A nanobody against a Pseudomonas DUF2945 protein

The target is a DUF2945 domain-containing protein from an unclassified Pseudomonas.

Target sequence: MAHAFKVGDHVRWNSDVGHVVGVVTKVHIKDTEFMGRHRPASKDAPQYEVKSDKTGHLALHKEEALEKVRA

Starting nanobody (both chains numbered sequentially): QVQLQESGGGLVAAGGSLRLSCAASGNVSRILIMGWYRQAPGKERELVASIDSDGDTVYADSVKGRFTISRDNAKNTVYLAMASLKPEDTAVYYCAAAYDLDYSGDDDDPDYEEYWGQGTQVTVSS

Predicted complex (target, then binder):
């Protein structure tokens, strides 16, 4: 039941431009909102906010979309 | 990836009108939602309005009845028509987009990337 990732972890995910690497900046264990739309989150199914190393863009991902990398 | 470019900000007298534009370029077919946030000095950034690909809109209570968001799919541009402007509407207005990163297509709750414009100043004089 522990989260697979925590704030500060280096991770990789898939984007239009291929695999992108970055860092977890926030772990949402409660529902979150963007642009007036709810995003479900819980302790068992968290949503991870990540920031791209290359662009600085933020993204929101479920656990299965992320891979931990050894920075 | 997409790029967002705002335009249309400026100085306007109270009671006046402005229309903001946000043109999207790049892989625009992946945009789930576009909209506007604003940030006044010393305040948190707040949602103003959003519109999704189905045309469904959300508005902040403070702007309902005065602001209208719309989308021109041929130009990949969203507009914020602002009427009956008040000094408290003074802020930097940011275009924002939720960009779909979920290639499966079956998820009700897709992964996304946040895109933001650089902001355009709106100043409403009393």
């Amino acid at each position: 039941m522990a989260h697979a990732f925590k704030v500060g972890d280096h991770v990789r995910w898939n984007s239009d431009v291929g695999h992108v690497v970055g860092v977890v900046t926030k772990v949402h264990i409660k529902d979150t909102e963007f642009m007036g739309r709810h995003r479900p989150a819980s302790k068992d199914a968290p949503q991870y906010e990540v920031k791209s190393d290359k662009t600085g863009h933020l993204a929101l991902h479920k656990e299965e979309a992320l891979e931990k990398v050894r920075a | 990836q997409v790029q967002l470019q705002e335009s249309g900000g400026g100085l306007v007298a109270a009671g006046g009108s402005l229309r903001l534009s946000c043109a999207a370029s790049g892989n625009v077919s992946r945009i789930l939602i576009m909209g506007w946030y604003r940030q006044a000095p010393g305040k948190e950034r707040e949602l103003v309005a959003s519109i999704d690909s189905d045309g469904d809109t959300v508005y902040a209570d403070s702007v309902k009845g005065r602001f209208t968001i719309s989308r021109d799919n041929a130009k990949n541009t969203v507009y914020l028509a602002m009427a009956s402007l008040k000094p408290e509407d003074t802020a930097v207005y940011y275009c924002a987009a939720a960009y779909d990163l979920d290639y499966s297509g079956d998820d009700d709750d897709p992964d996304y990337e946040e895109y933001w414009g650089q902001g355009t100043q709106v100043t409403v004089s009393s």

All structures and binding outcomes here are computed, and none has been tested by experiment.

Round 1. With I33F/D56R/P110L, the binder's hold on the target is predicted to tighten. The starting design has no reliable docking, whereas now Phe33 in CDR1 rests against the target's Phe34, Met35 and Arg37. Arg56 in CDR2 hydrogen-bonds through its backbone to target Arg37, and Leu110 in CDR3 meets target Pro40 and Lys62. Added nonpolar contact may explain the gain, though no edit is isolated. All three carry forward as the incumbent.

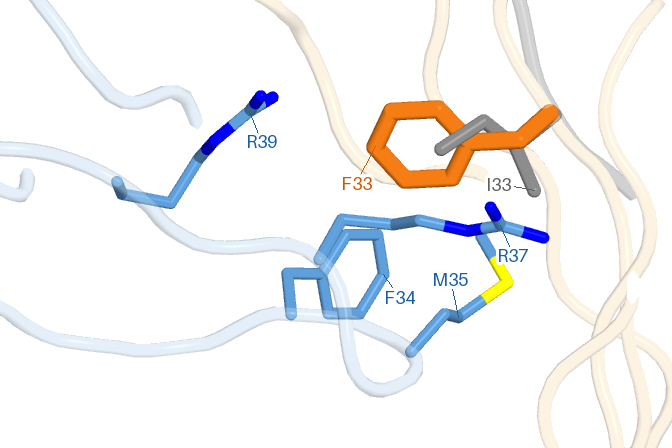
I33F, with the old side chain gray, the new one orange, and target Phe34, Met35, Arg37 and Arg39 blue. In every panel, a dashed line is a polar contact in that particular model; the discussion ignores those that don't recur across predictions.

Round 2. The G35S/A96V variant is predicted to bind far less tightly than the incumbent. Binder Gly35 and Ala96 both graze the target's Met35, and with both enlarged no dependable docking remains. The methionine probably needs the room these small residues leave. The incumbent stands.

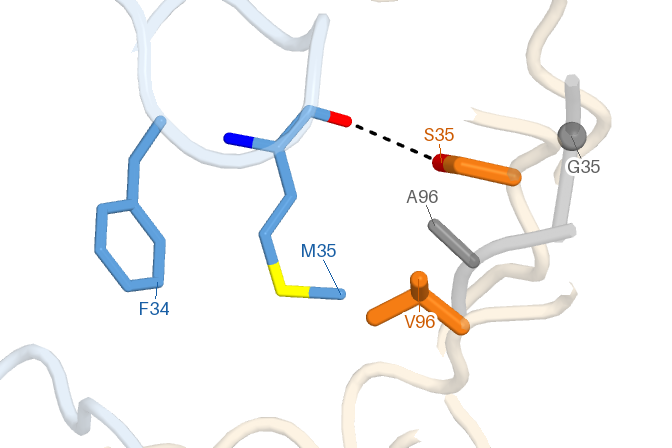
A96V and G35S beside target Phe34 and Met35.

Round 3. The computed consequence of R56G/Y99L/E114A is weaker binding. Binder Gly56 keeps the backbone bond, but Leu99 loses the tyrosine's hydrogen bond to target Asp16. Ala114 removes a like charge near target Glu49, yet trades side-chain contact with target Leu58 for Met35. Binder Leu47 and Ser50 lose their contacts with Met35, and a new salt bridge from binder Asp102 to target Lys62 apparently cannot compensate. The edits are dropped.

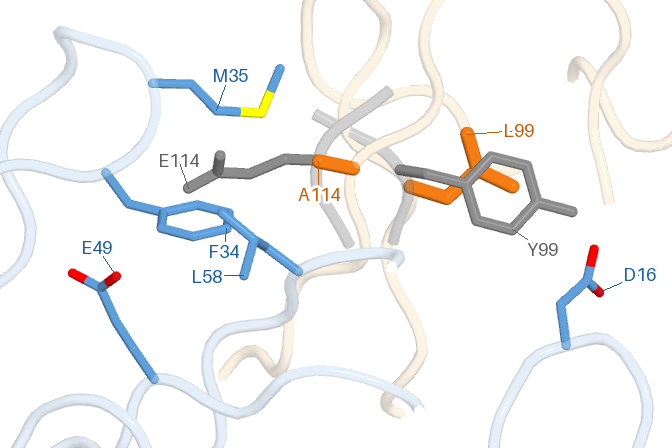
E114A and Y99L with target Asp16, Phe34, Met35, Glu49 and Leu58.

Round 4. L101F/D106N is expected to lower affinity sharply, and no credible complex emerges. In the incumbent, Leu101 lies against target Ser15 and His61, where a rigid ring may not fit. Binder Asp106 forms a salt bridge with target Lys62 that neutral asparagine cannot make. Neither edit is kept.

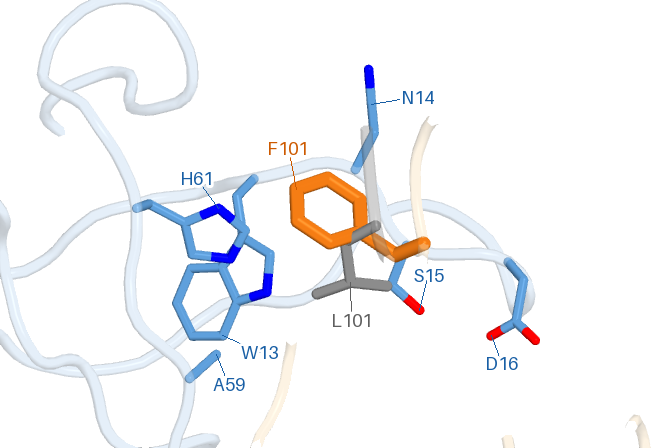
L101F near target Ser15, Asp16 and His61.

Round 5. Given F33M/G35Y/Y99N, the predicted hold loosens greatly, leaving the binder's placement uncertain. The edits remove the ring that covers target Phe34, Met35 and Arg37, and the tyrosine bonded to target Asp16. They also put a bulky side chain beside target Met35, so crowding is again plausible. The incumbent stays.

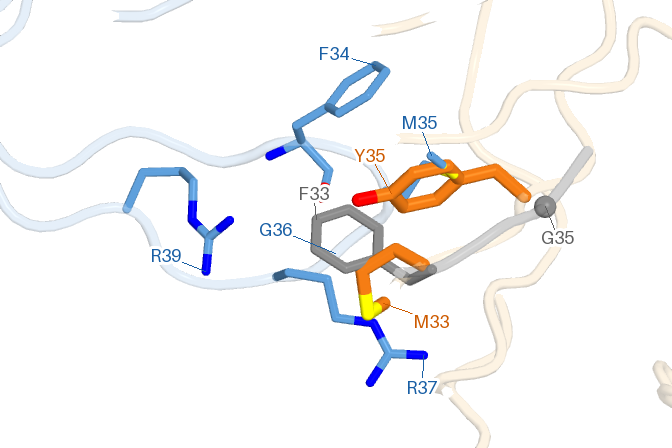
F33M and G35Y laid onto the earlier design's pose, near target Phe34, Met35 and Arg37.

Round 6. The Y99H/E114I variant binds far more tightly than the incumbent in the model. Binder His99 still touches target Asp16, without the hydrogen bond. Ile114 keeps the backbone pairing with target Leu58, removes the charge near Glu49, and contacts Leu60 as well as Phe34 and Leu58. A branched hydrocarbon suits this nonpolar patch and is the likelier cause, though it is not tested alone. Binder Val58 also gains contact with target Gly36, and binder Tyr112 a hydrogen bond to target Arg39. This becomes the incumbent.

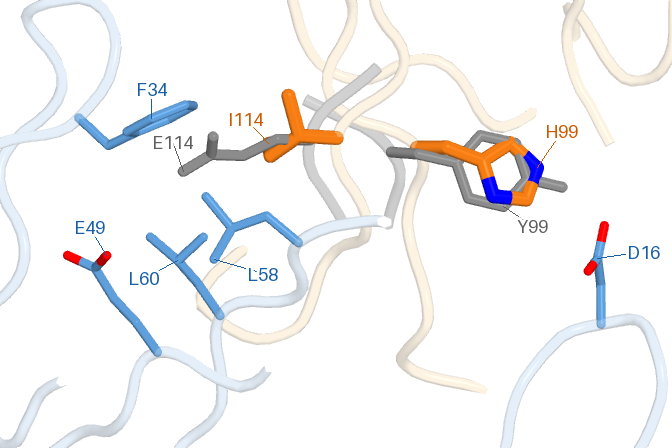
E114I and Y99H with target Asp16, Phe34, Glu49, Leu58 and Leu60.

Round 7. F33L/Y103W/I114T results in much weaker predicted binding. Binder Leu33 preserves the ring's contacts, but Trp103 loses the tyrosine's contact with target Ser15 and Asp16, including a hydrogen bond to the Asp16 backbone. Smaller, polar Thr114 adds a bond to the target's Leu58 backbone but no longer nestles against Leu58 and Leu60. Binder Asp108 also loses its salt bridge with target Lys62. The edits are discarded.

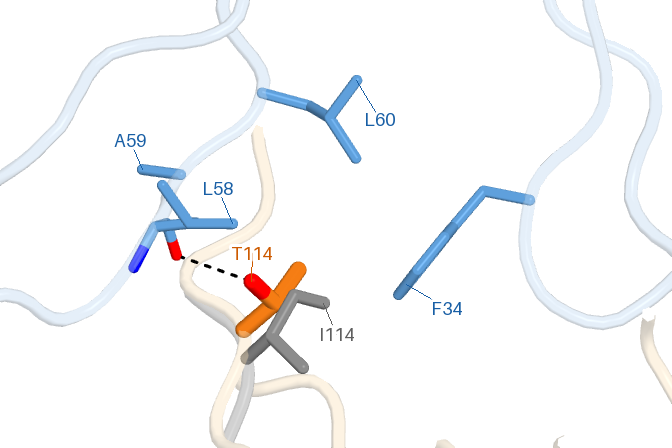
I114T beside target Phe34, Leu58 and Leu60.

Round 8. F33I/Y112G is expected to cut affinity heavily, with no trustworthy docking. Binder Tyr112 lies against target Phe34, Arg39 and Leu60, hydrogen-bonds to Arg39 and pairs backbones with Leu60. Glycine removes that side chain and may loosen the paired strand, while Ile33 undoes an edit from round 1. The incumbent remains.

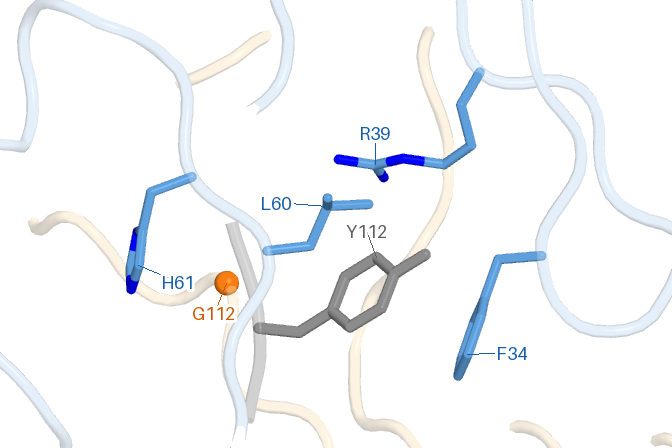
Y112G with target Phe34, Arg39, Leu60 and His61.

Round 9. With G35I/D109S/D111E present, the modelled hold weakens greatly and the binder finds no settled position. Binder Asp109 only brushes target Arg39, but Asp111 hydrogen-bonds to target His61 and the Lys62 backbone and forms a salt bridge with Lys62. Glutamate may overreach these partners, and Ile35 may crowd target Met35. Nothing carries forward.

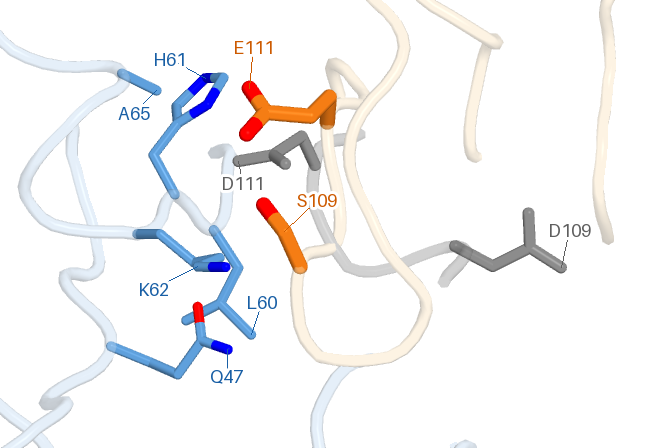
D111E and D109S near target His61 and Lys62.

Round 10. The F33D/V58T/Y103N variant is predicted to bind much less tightly, and its docking is unreliable. Each edit makes a contact surface more polar: binder Phe33 against target Met35 and Arg37, binder Val58 against target Gly36, and binder Tyr103 against target Ser15 and Asp16. Any attraction between Asp33 and Arg37 seems insufficient to compensate. The incumbent holds.

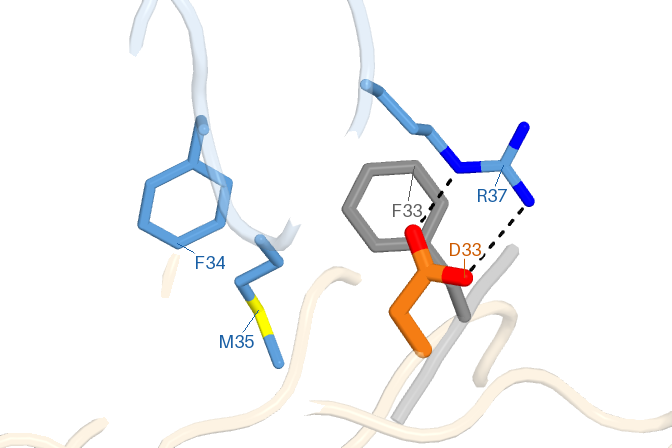
F33D beside target Phe34, Met35 and Arg37.

Round 11. The predicted consequence of F33I/L101P/I114L is a large loss of binding, with no clear complex. Proline replaces the leucine touching target Ser15 and His61 and may distort CDR3. Binder Leu114 remains hydrophobic but branches differently, and Ile33 lacks the ring, so the cause cannot be assigned. All three are dropped.

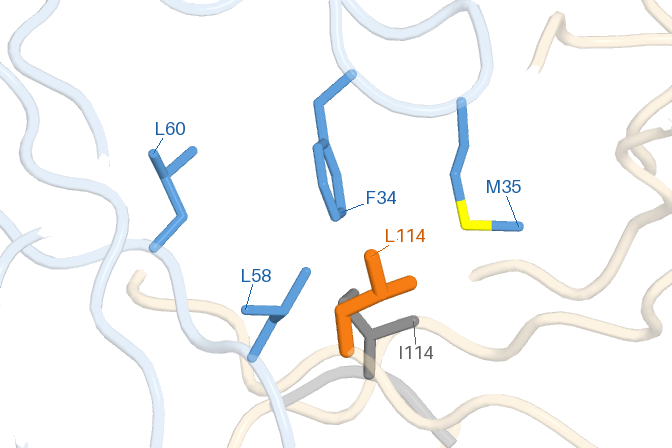
I114L with target Phe34, Met35, Leu58 and Leu60.

Round 12. D52Q/D111I is expected to lower affinity steeply, leaving no convincing placement. Two salt bridges become impossible, from binder Asp52 to target Arg37 and from binder Asp111 to target Lys62. Isoleucine also cannot make the aspartate's hydrogen bonds. The result fits a need for acids opposite these basic residues, and the incumbent stands.

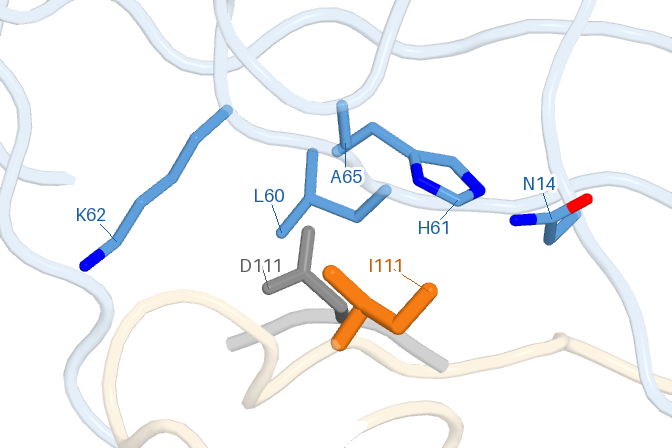
D111I near target Leu60, His61 and Lys62.

Round 13. Provided R56I/L110F is present, the predicted hold loosens. Binder Ile56 keeps the backbone bond to target Arg37. Phe110 retains the backbone bond to target Arg39 and touches Pro40 and Lys62, but loses the leucine's snug contact with Arg39, perhaps because a flat ring fits less well. Binder Val58 also leaves target Gly36. Neither edit is adopted.

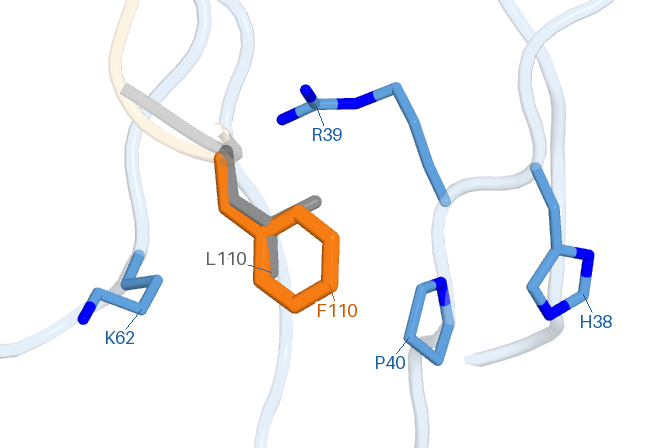
L110F among target His38, Arg39, Pro40 and Lys62.

Round 14. The F33W/D111E variant is computed to bind far less tightly than the incumbent. Binder Trp33 keeps contact with target Met35 and Arg37. Glu111 still touches target His61 but loses the hydrogen bonds and the Lys62 salt bridge. With the charge unchanged, this suggests that aspartate's shorter reach matters, although the tryptophan may contribute. The incumbent stays.

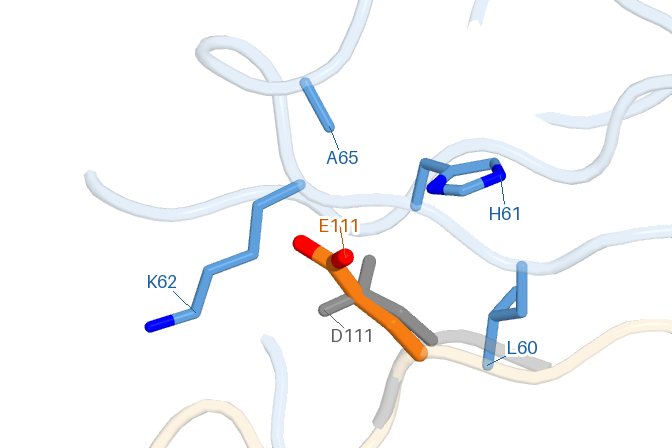
D111E beside target His61 and Lys62.

Round 15. D52G/Y103P/I114M brings greatly weakened predicted binding and no dependable docking. Binder Gly52 cannot form a salt bridge with target Arg37, and Pro103 removes the tyrosine that engages target Ser15 and Asp16. Flexible Met114 may also fit the nonpolar patch less firmly. The edits are set aside.

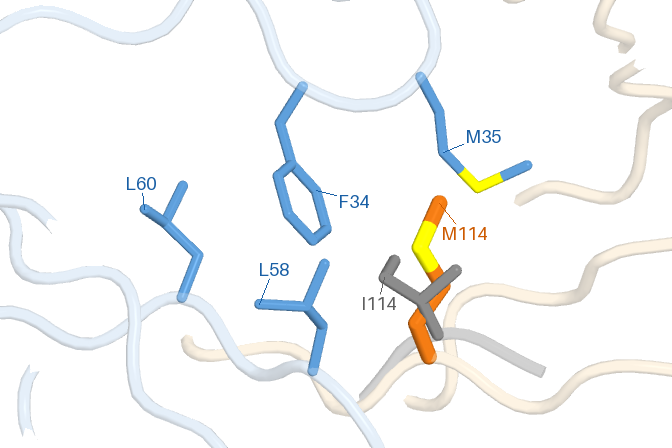
I114M with target Phe34, Met35, Leu58 and Leu60.

Round 16. A96K/L110P is expected to reduce affinity severely, and the complex becomes uncertain. Binder Lys96 puts a long, charged chain against target Met35. Pro110 replaces the leucine touching target Arg39, Pro40 and Lys62, and lacks a backbone NH for hydrogen bonding. Either could be responsible, and neither is kept.

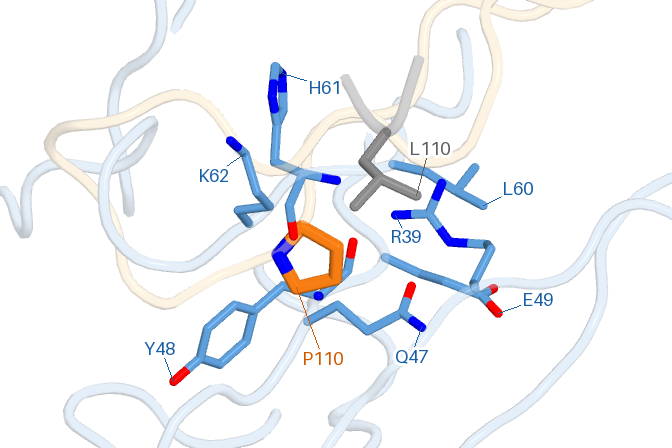
L110P laid onto the earlier design's pose, near target Arg39 and Lys62.

Round 17. With F33I/H99S/Y112A, the modelled hold loosens greatly. Binder Ile33 still meets target Met35 and Arg37, but Ser99 loses target Asp16. Ala112 keeps only the backbone pairing with target Leu60, suggesting that pairing needs support from the tyrosine side chain. Binder Leu101 and Tyr103 also lose contacts. The incumbent remains.

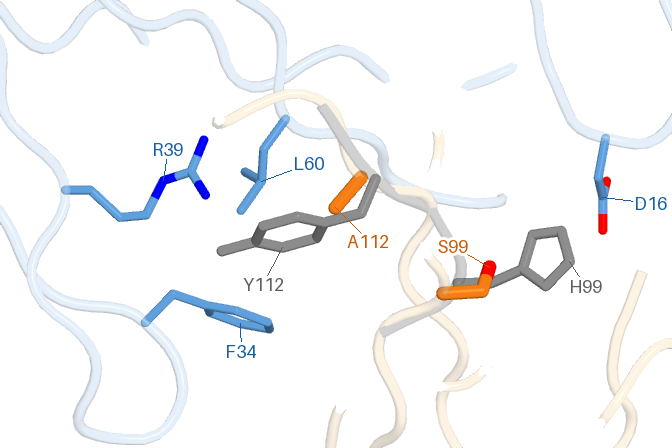
Y112A and H99S with target Asp16, Phe34, Arg39 and Leu60.

Round 18. The R56D/D107N variant is predicted to bind more tightly than the incumbent. Restored Asp56 keeps the backbone bond to target Arg37 and adds a salt bridge, while binder Ser50 gains a backbone bond to the same arginine. Position 107 has no steady target contact before or after, so charge pairing is the likelier explanation, and round 1 probably gained despite Arg56. Both edits carry forward.

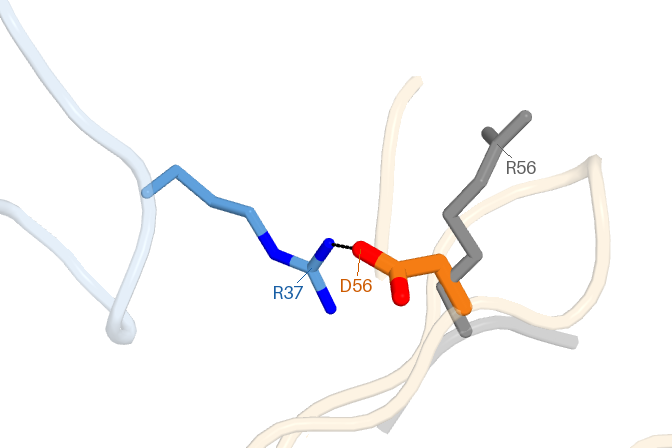
R56D beside target Arg37.

Round 19. The computed consequence of Y103F/D106N/E113V is far weaker binding, without a reliable docking. Each edit removes a polar partner: the Tyr103 hydroxyl that likely bonds the target's Asp16 backbone, the Asp106 charge facing target Lys62, and the Glu113 carboxylate bonded to target His57. Their shares cannot be separated, and the incumbent stands.

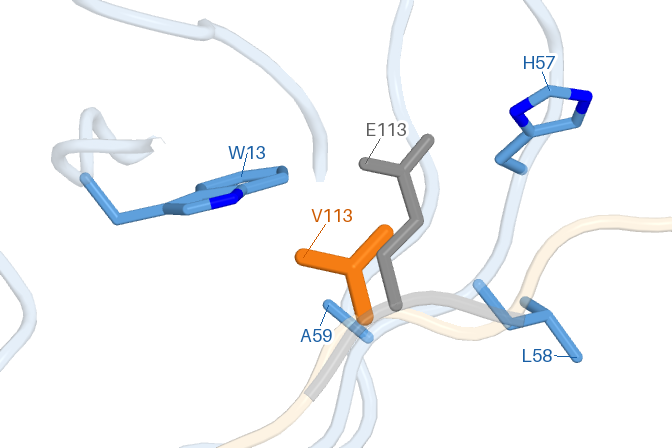
E113V near target Trp13, His57, Leu58 and Ala59.

The best design is that of round 18, which differs from the start by I33F/Y99H/D107N/P110L/E114I. It has a confidently modelled interface and far stronger predicted binding than the start.

Final sequence: QVQLQESGGGLVAAGGSLRLSCAASGNVSRILFMGWYRQAPGKERELVASIDSDGDTVYADSVKGRFTISRDNAKNTVYLAMASLKPEDTAVYYCAAAHDLDYSGDNDDLDYEIYWGQGTQVTVSS

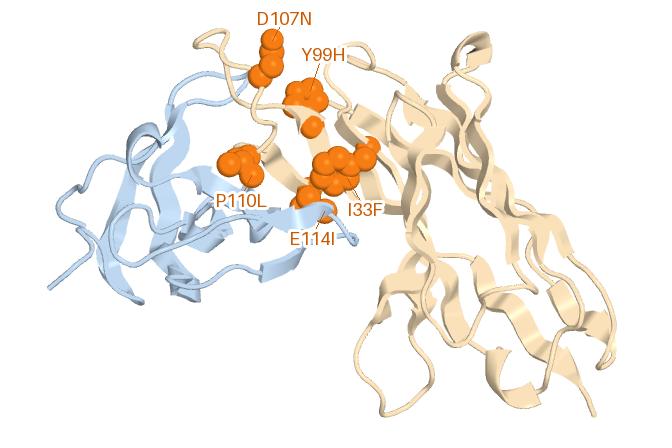
The final complex, with the target pale blue, the binder pale orange and side chains that differ from the start as orange spheres.

The predictions favor a CDR3 that pairs backbones with target Leu58 and Leu60, with binder Tyr112 reaching target Arg39 and binder Ile114 covering target Phe34, Leu58 and Leu60. Binder Leu110 suits the surface formed by target Arg39, Pro40 and Lys62. Around target Met35, they favor binder Phe33, Tyr37 and Leu47, with small Gly35 and Ala96 leaving room.

They also favor acids facing the target's basic residues: binder Asp52 and Asp56 for Arg37, and binder Asp106, Asp108 and Asp111 for Lys62. Binder Leu101 and Tyr103 hold the target's Ser15 loop, and binder Glu113 bonds to target His57. Most of this evidence comes from combined edits, but it argues against enlarging binder positions 35 or 96, trimming Tyr112, replacing Tyr103, placing a polar residue at 114, neutralizing the paired acids, or lengthening Asp111 even to glutamate.